# Reviewing minibinder mutations against a bacterial RNase H type-1 domain

This site on a bacterial RNase H type-1 domain-containing protein mixes acidic and basic side chains with exposed backbone and scattered nonpolar groups. A binder must make up for the water it displaces from the polar groups while fitting the surface between them. All structures and binding effects here are computed, not measured: they come from scoring modelled interfaces.

Target sequence: MKARLSTDGGARGNPGPAAYGYVLEAEDGTVLDARGEAIGVATNNVAEYRALLAGLEKAVELGLGDVEVVSDSELLVKQMRGEYKIKNDALRELADQAERLEDRLGRVTYIAVRREHNELADRLVNEALDALSG

Starting 93-residue minibinder: DDKEYFKLAEKAEDKDGFLEFVSKVQKAIRRVLRKNDDLSPEEQEKRIDKAREDIVKKMKFSENLKEVAKAYIKIQKKKVKKVLKGERNYRDQ

Here is the predicted structure of the unmutated complex.
């Protein structure tokens, strides 16, 4: 079954209070799952990777075999494609975790999009961050 | 920035085979870059070349898929050379 995983992460400050969001959709547009979650203090890039991990974990749980990851983080997309090195130890650990999840899926591909094409995941991030303040 | 990738995907008669090839190559390169950080750029490049060769040996390729796979490798080799020269490293705070 083919699915699209839209991911976003962000922090208010870098580092600062951070959250991730993802939307997992079947090929016909049916939302299989959508989630936003605060993750404490982190950098923007850590939050982006946490979104990827959470979405891939759900994809594994649902038994999906073909996942297209869509992200507005050019860094994450290119790092996961082998087009950028990952020098930061925290990001390398997160990327290693993502790779182990990929191994439990059939095929994972990564696509960069502009932010205006990732609006639902972005909204989940902002809602999670807004909930922290109260 | 994914224009070349999308053009090759459209030329592939076996789109699933092309996507599988791309996914395997990207994963292999990512692993070499992370696991062999202490090796010289030249040795890392040799390991990446070997990984690509191993993937090509294991996969069944039609003539069309060979053609698009070769084109993809050519584009990707340019990008990997920049990574190995340190031109494509990003530092996270």
């Amino acid at each position: 079954m083919k699915a699209r995983l839209s991911t976003d992460g962000g922090a208010r400050g870098n580092p600062g209070p951070a959250a991730y969001g993802y939307v997992l959709e079947a090929e016909d547009g049916t939302v299989l799952d959508a989630r936003g979650e605060a993750i404490g203090v982190a950098t923007n890039n850590v939050a982006e990777y946490r979104a990827l991990l959470a979405g891939l974990e759900k994809a594994v749980e649902l038994g999906l075999g073909d996942v297209e990851v869509v992200s507005d983080s050019e860094l994450l997309v290119k790092q996961m494609r082998g087009e950028y090195k990952i020098k930061n130890d925290a990001l390398r650990e997160l990327a290693d975790q993502a790779e182990r999840l990929e191994d439990r899926l059939g095929r994972v591909t990564y696509i960069a999009v502009r932010r205006e094409h990732n609006e639902l995941a972005d909204r989940l991030v902002n809602e999670a961050l807004d909930a922290l303040s109260g | 920035d994914d224009k070349e990738y999308f053009k090759l995907a459209e030329k592939a008669e076996d789109k699933d085979g092309f996507l599988e090839f791309v996914s395997k190559v990207q994963k292999a390169i990512r692993r070499v870059l992370r696991k062999n950080d202490d090796l010289s750029p030249e040795e890392q490049e040799k390991r990446i070349d070997k990984a690509r060769e191993d993937i090509v040996k294991k996969m069944k390729f039609s003539e069309n898929l060979k053609e698009v796979a070769k084109a993809y490798i050519k584009i990707q080799k340019k990008k990997v050379k920049k990574v190995l020269k340190g031109e494509r490293n990003y530092r996270d705070q």

The binder's second helix supplies much of the interface, assisted by its N-terminus, fourth helix and C-terminal tail. Each variant is compared with the current lead, initially this starting design. All mutations are in the binder.

## R52K+N89Y

Binder Arg52 in helix 3 has no stable target contact, while Asn89 in the tail rests against target Lys85 and Lys87. Predicted binding is essentially unchanged. Neither new residue holds a contact, suggesting that the asparagine's packing contributes little.

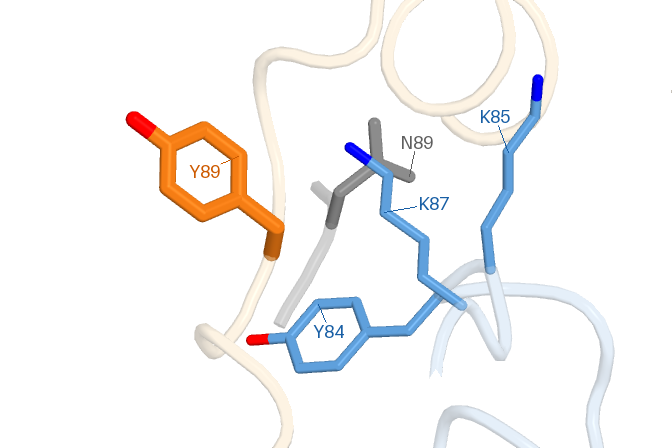
N89Y is shown with the old side chain in gray, the new in orange, and target Tyr84, Lys85 and Lys87 in blue. Throughout, dashed lines are the polar contacts of just the one model drawn; the discussion ignores those that don't recur across predictions.

## F6D+R31K

In helix 1, binder Phe6 lies against target Ile111; in helix 2, Arg31 forms salt bridges with target Glu99 and Asp103. The pair is predicted to be neutral. Both replacements lose steady contact, so these interactions appear dispensable here.

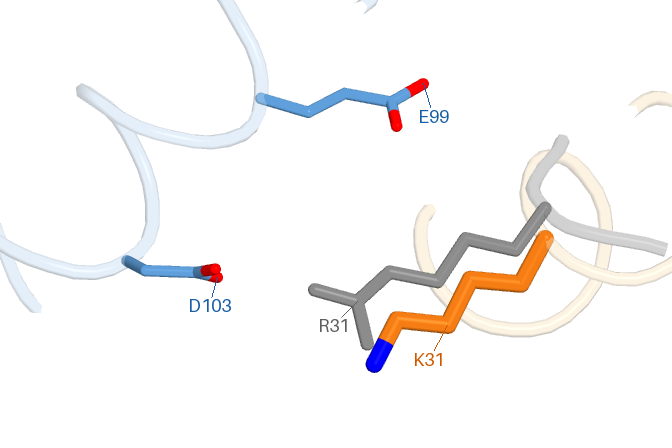
R31K is shown with target Glu99 and Asp103.

## R34M

Binder Arg34 in helix 2 pairs with target Asp96 and Glu99. The modelled interface improves greatly, and this variant becomes the current lead.

Met34 nestles against target Ile86, Ala95 and Asp96, and its backbone hydrogen-bonds to target Arg92. Nearby, binder Asp37 gains a salt bridge with target Lys85. A slender, flexible, nonpolar side chain probably suits the patch beside the acids better than arginine, whose salt bridges must compete with water.

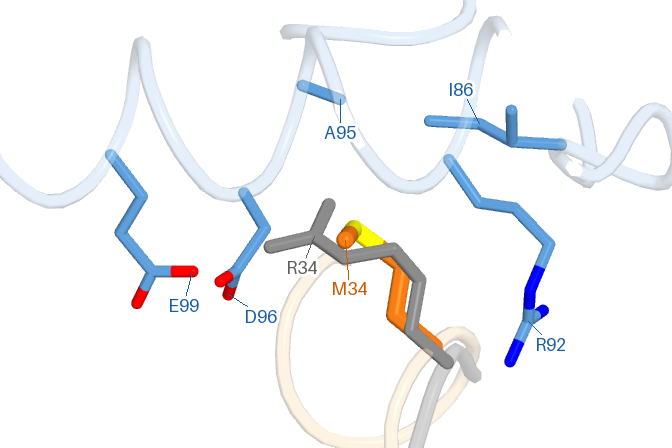
R34M is shown among target Ile86, Arg92, Ala95, Asp96 and Glu99.

## R88Y+N89W

In the binder's tail, Arg88 touches target Tyr84 and lies near the like charge of target Lys78; binder Asn89 now has no steady partner. Predicted affinity stays about level. Tyr88 keeps the contact with target Tyr84, and Trp89 reaches target Lys87. Binder Gln93 gains contacts while Asp92 loses some, possibly an even trade.

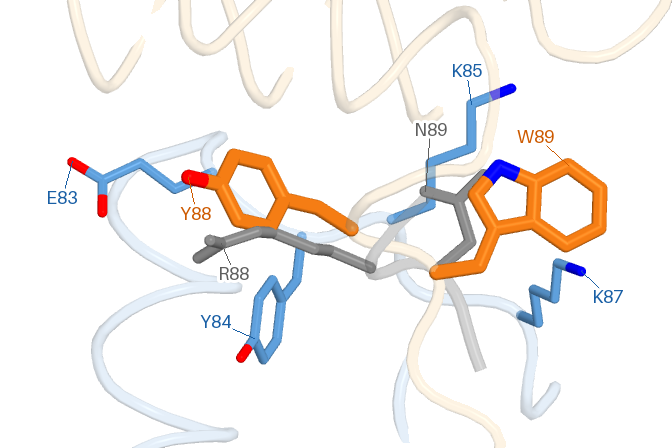
R88Y+N89W is shown beside target Tyr84, Lys85 and Lys87.

## M34W

Binder Met34 occupies the patch formed by target Ile86, Ala95 and Asp96. Tryptophan is inferior by the score. It retains target Ile86 and Ala95 and reaches Met80 and Glu99, while binder Asp37 switches from target Lys85 to Arg92. The rigid ring may fit less comfortably despite its wider reach.

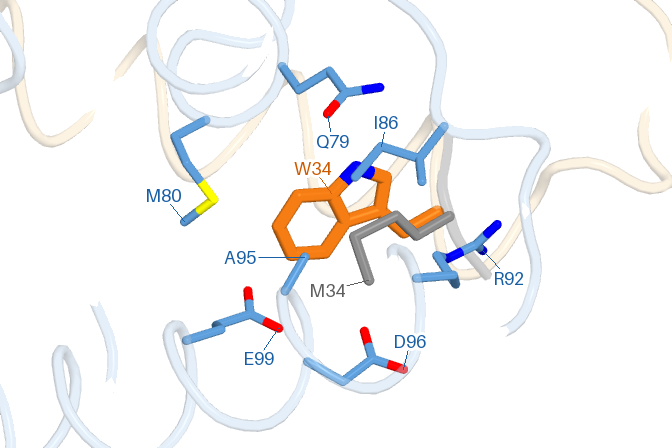
M34W is shown among target Met80, Ile86, Ala95 and Glu99.

## L19Q+R88M+D92I

Binder Leu19 in helix 2 touches target Arg107, and binder Arg88 touches target Tyr84. The tail's Asp92 hydrogen-bonds to target Gln79 and the backbone of Lys87 and Asn88. Together the mutations reduce predicted binding.

Gln19 keeps its partner, but Met88 and Ile92 disengage. Isoleucine's side chain cannot reproduce aspartate's hydrogen bonds, a plausible cause that this combination does not isolate.

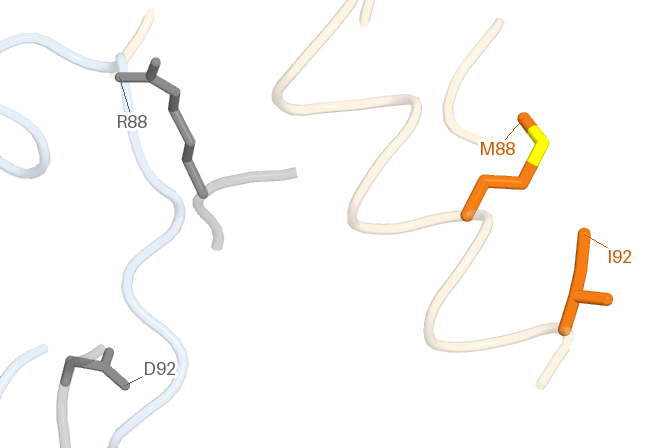
D92I and R88M are shown with the old binder laid onto the new pose.

## M34E+Q44R+K79T

Binder Met34 covers target Ile86 and Ala95, Gln44 in helix 3 grazes target Lys85, and Lys79 in helix 4 pairs with target Glu83. The modelled interface deteriorates severely, and the binder cannot be placed reliably. Glutamate near target Asp96 and Glu99 could be repelled, though removing the lysine's salt bridge may also matter.

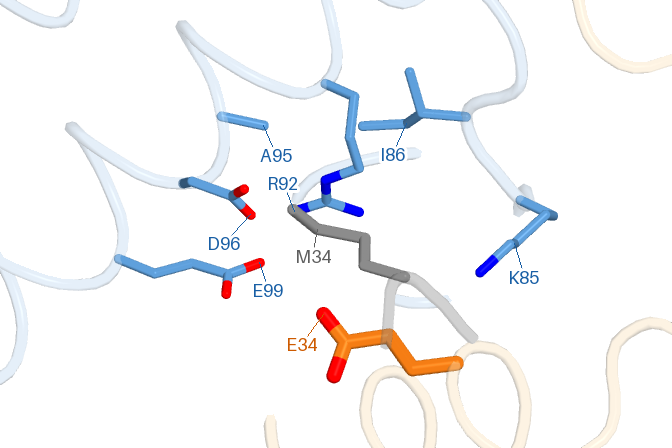
M34E is shown with target Ile86, Ala95, Asp96 and Glu99.

## L19R+R88E

Binder Leu19 and Arg88 lean on target Arg107 and Tyr84, respectively. The score hardly distinguishes this variant from the current lead. Arg19 pairs with target Asp66 but approaches the positive target residues Lys2 and Arg107, so attraction and repulsion may cancel. Glu88 hydrogen-bonds to target Tyr84 without evident net benefit.

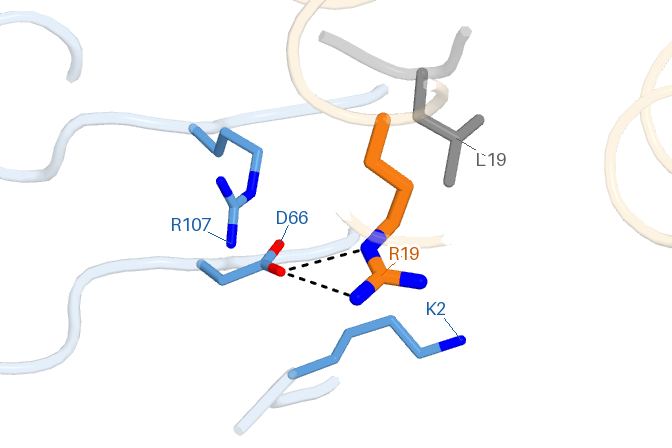
L19R is shown with target Lys2, Asp66 and Arg107.

## D2Y+R30L

Near the binder's N-terminus, Asp2 pairs with target Arg81. Arg30 in helix 2 hydrogen-bonds to the backbone of target Met80 and bridges to target Glu102. The combination is predicted to be strongly deleterious, leaving no dependable binding arrangement. Both mutations remove charge pairs, and leucine also lacks arginine's hydrogen-bond donors, so either could be responsible.

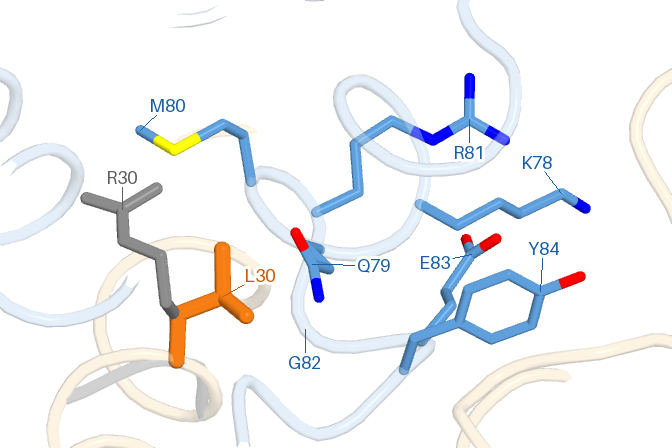
R30L is overlaid on the earlier design's pose, near target Met80, Arg81 and Gly82.

## R31S+Y90H

Binder Arg31 pairs with target Glu99, while the tail's Tyr90 brushes target Lys87. Predicted binding holds steady. Ser31 scarcely reaches the glutamate, and His90 settles against target Tyr84. The salt bridge at position 31 again looks optional.

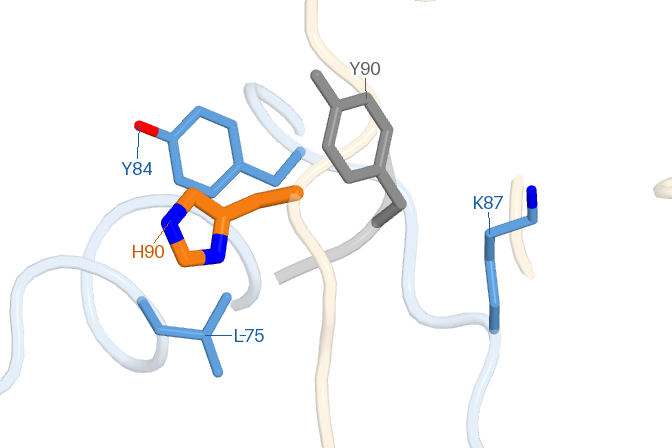
Y90H is shown with target Leu75, Tyr84 and Lys87.

## R30K+V83M+R91Q

Binder Arg30 engages target Met80 and Glu102, Val83 in helix 4 touches target Glu83 and Lys85, and the tail's Arg91 skims target Asn45 and Leu75. Predicted affinity is much lower.

Lys30 preserves the salt bridge but loses the hydrogen bond to the backbone of target Met80. Met83 adds contact with target Tyr84, and Gln91 remains peripheral. Arginine's branched head can serve separate partners at once, which may explain the loss, although the extra bulk at position 83 cannot be excluded.

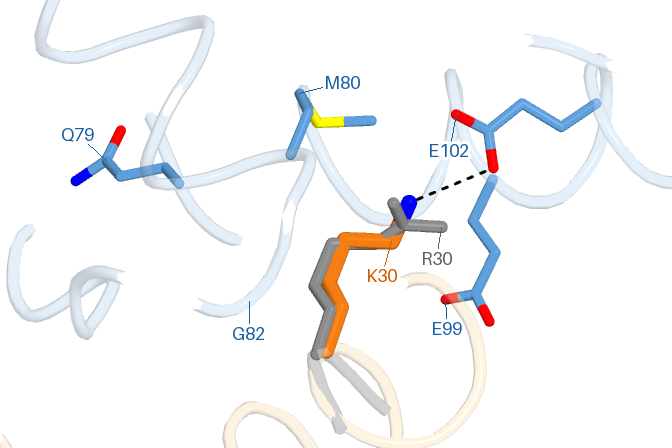
R30K is shown with target Met80, Glu99 and Glu102.

## N89W

The tail's Asn89 makes no persistent contact in the current lead. Tryptophan alone is predicted to be neutral. Its ring only grazes target Lys85 and Lys87, probably burying too little surface to matter.

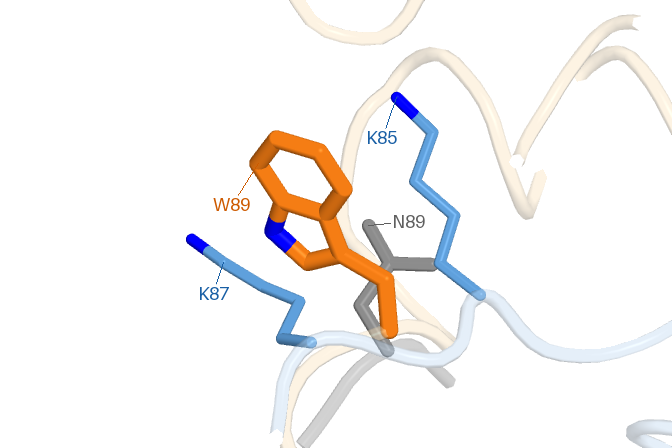
N89W is shown beside target Lys85 and Lys87.

## E20F+L33P

Along binder helix 2, Glu20 pairs with target Arg107 and Leu33 covers target Gly82. This variant is far inferior by the score, with no trustworthy placement. Proline lacks the backbone hydrogen that a helix relies on and may distort this one; losing glutamate's charge could add to the damage.

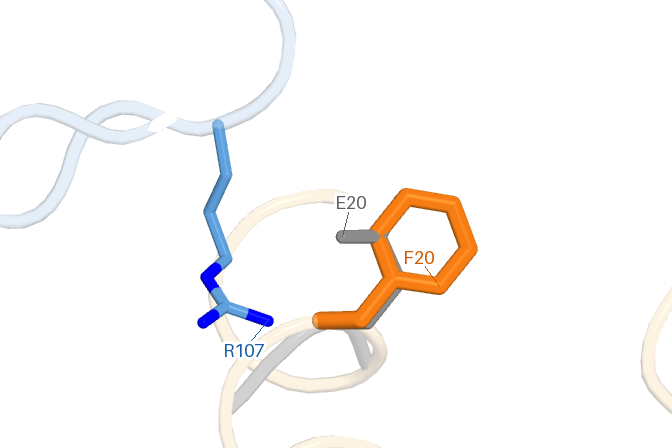
E20F is overlaid on the earlier design's pose, beside target Arg107.

## L19R+K66L+R88T

Binder Leu19 and Arg88 contact target Arg107 and Tyr84, whereas Lys66 in helix 4 has no regular partner. Predicted binding is about the same. Arg19 again meets both attraction and repulsion, and Leu66 stays uninvolved. Thr88 keeps target Tyr84 and hydrogen-bonds to the backbone of target Glu83, but binder Asp92 loses hydrogen bonds, perhaps offsetting any gain.

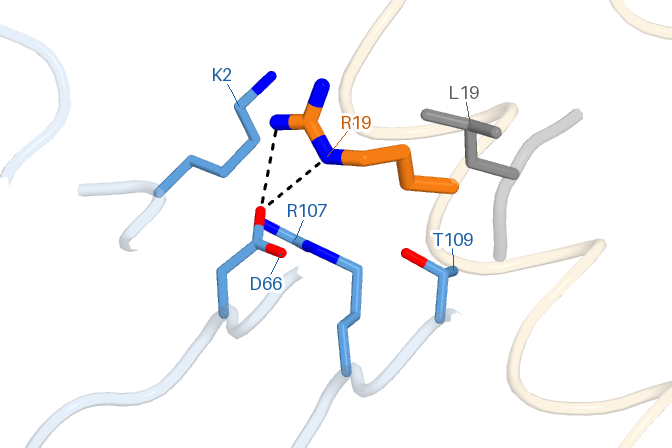
L19R is shown with target Lys2, Asp66, Arg107 and Thr109.

## I29Q+R88T

Binder Ile29 in helix 2 sits against target Gly82, and binder Arg88 touches target Tyr84 near target Lys78. Predicted binding is improved, so both mutations join R34M in the current lead.

Gln29 retains the packing and adds hydrogen bonds to the backbone of target Arg81 and Gly82. Thr88 keeps its tyrosine contact without the nearby like charge. Since R88T also appears in a neutral variant, glutamine's bonds to exposed backbone are the likelier explanation, but neither mutation is tested alone.

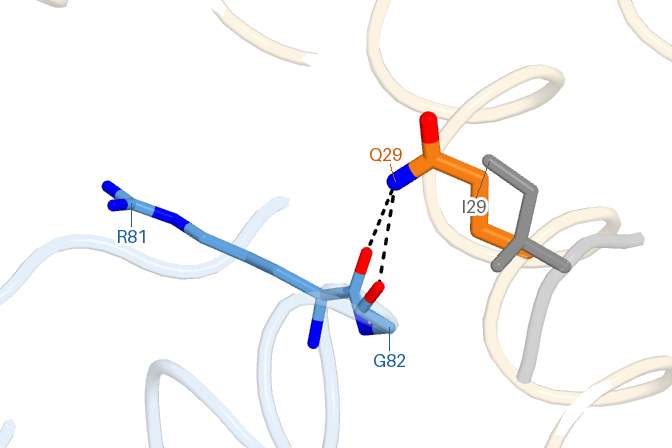
I29Q is shown with target Arg81 and Gly82.

## D1S+D54E+R91D

Binder Asp1 hydrogen-bonds to the backbone of target Arg114, Asp54 in helix 3 has no steady contact, and the tail's Arg91 skims target Asn45 and Leu75. The modelled interface improves, and all three mutations are carried forward.

Ser1 only brushes target Glu74, Glu54 remains uninvolved, and Asp91 stays marginal. Binder Asp16 gains a salt bridge with target Lys2, but the contacts do not clearly explain the improvement.

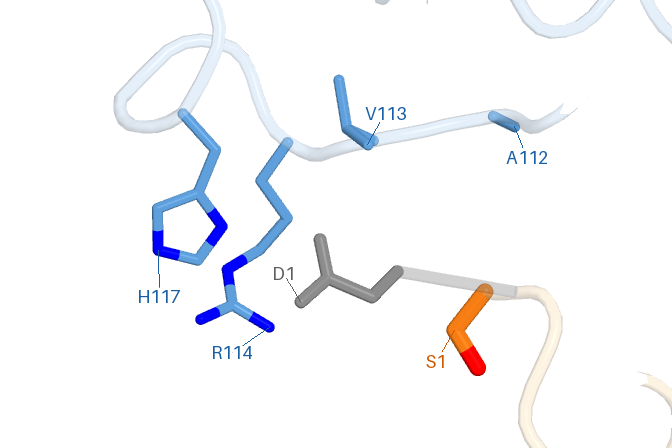
D1S is shown near target Ala112, Val113, Arg114 and His117.

## D1S+I29Q+R34M+D54E+R88T+R91D

The best design overall combines these mutations. Its interface is confidently modelled, and its predicted binding is far better than that of the start.

Final sequence: SDKEYFKLAEKAEDKDGFLEFVSKVQKAQRRVLMKNDDLSPEEQEKRIDKAREEIVKKMKFSENLKEVAKAYIKIQKKKVKKVLKGETNYDDQ

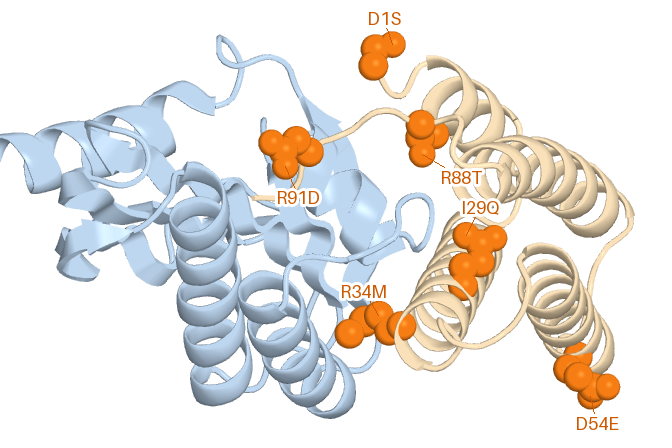
The final complex shows the target in pale blue, the binder in pale orange, and side chains that differ from the start as orange spheres.

## What the predictions favor

The predictions favor an intact binder helix 2 that matches the target's local chemistry. The clearest evidence is at position 34, where flexible, nonpolar methionine against target Ile86 and Ala95 outperforms both arginine and tryptophan. Combined mutations suggest glutamine at 29 for the backbone of target Arg81 and Gly82, arginine at 30 for target Met80 and Glu102, and aspartate at 92 to fasten the tail near target Gln79, Lys87 and Asn88.

Binder Asp2, Glu20 and Lys79 are prudent to retain, since each forms a salt bridge and is lost only in much poorer combinations. Positions 6, 19, 31, 88, 89 and 90 each tolerate some substitution, and added aromatic bulk in the tail brings no predicted gain. The predictions disfavor a bulky ring at 34 and, less certainly, an acid at 34, proline at 33, replacement of binder Arg30, or a nonpolar residue at 92.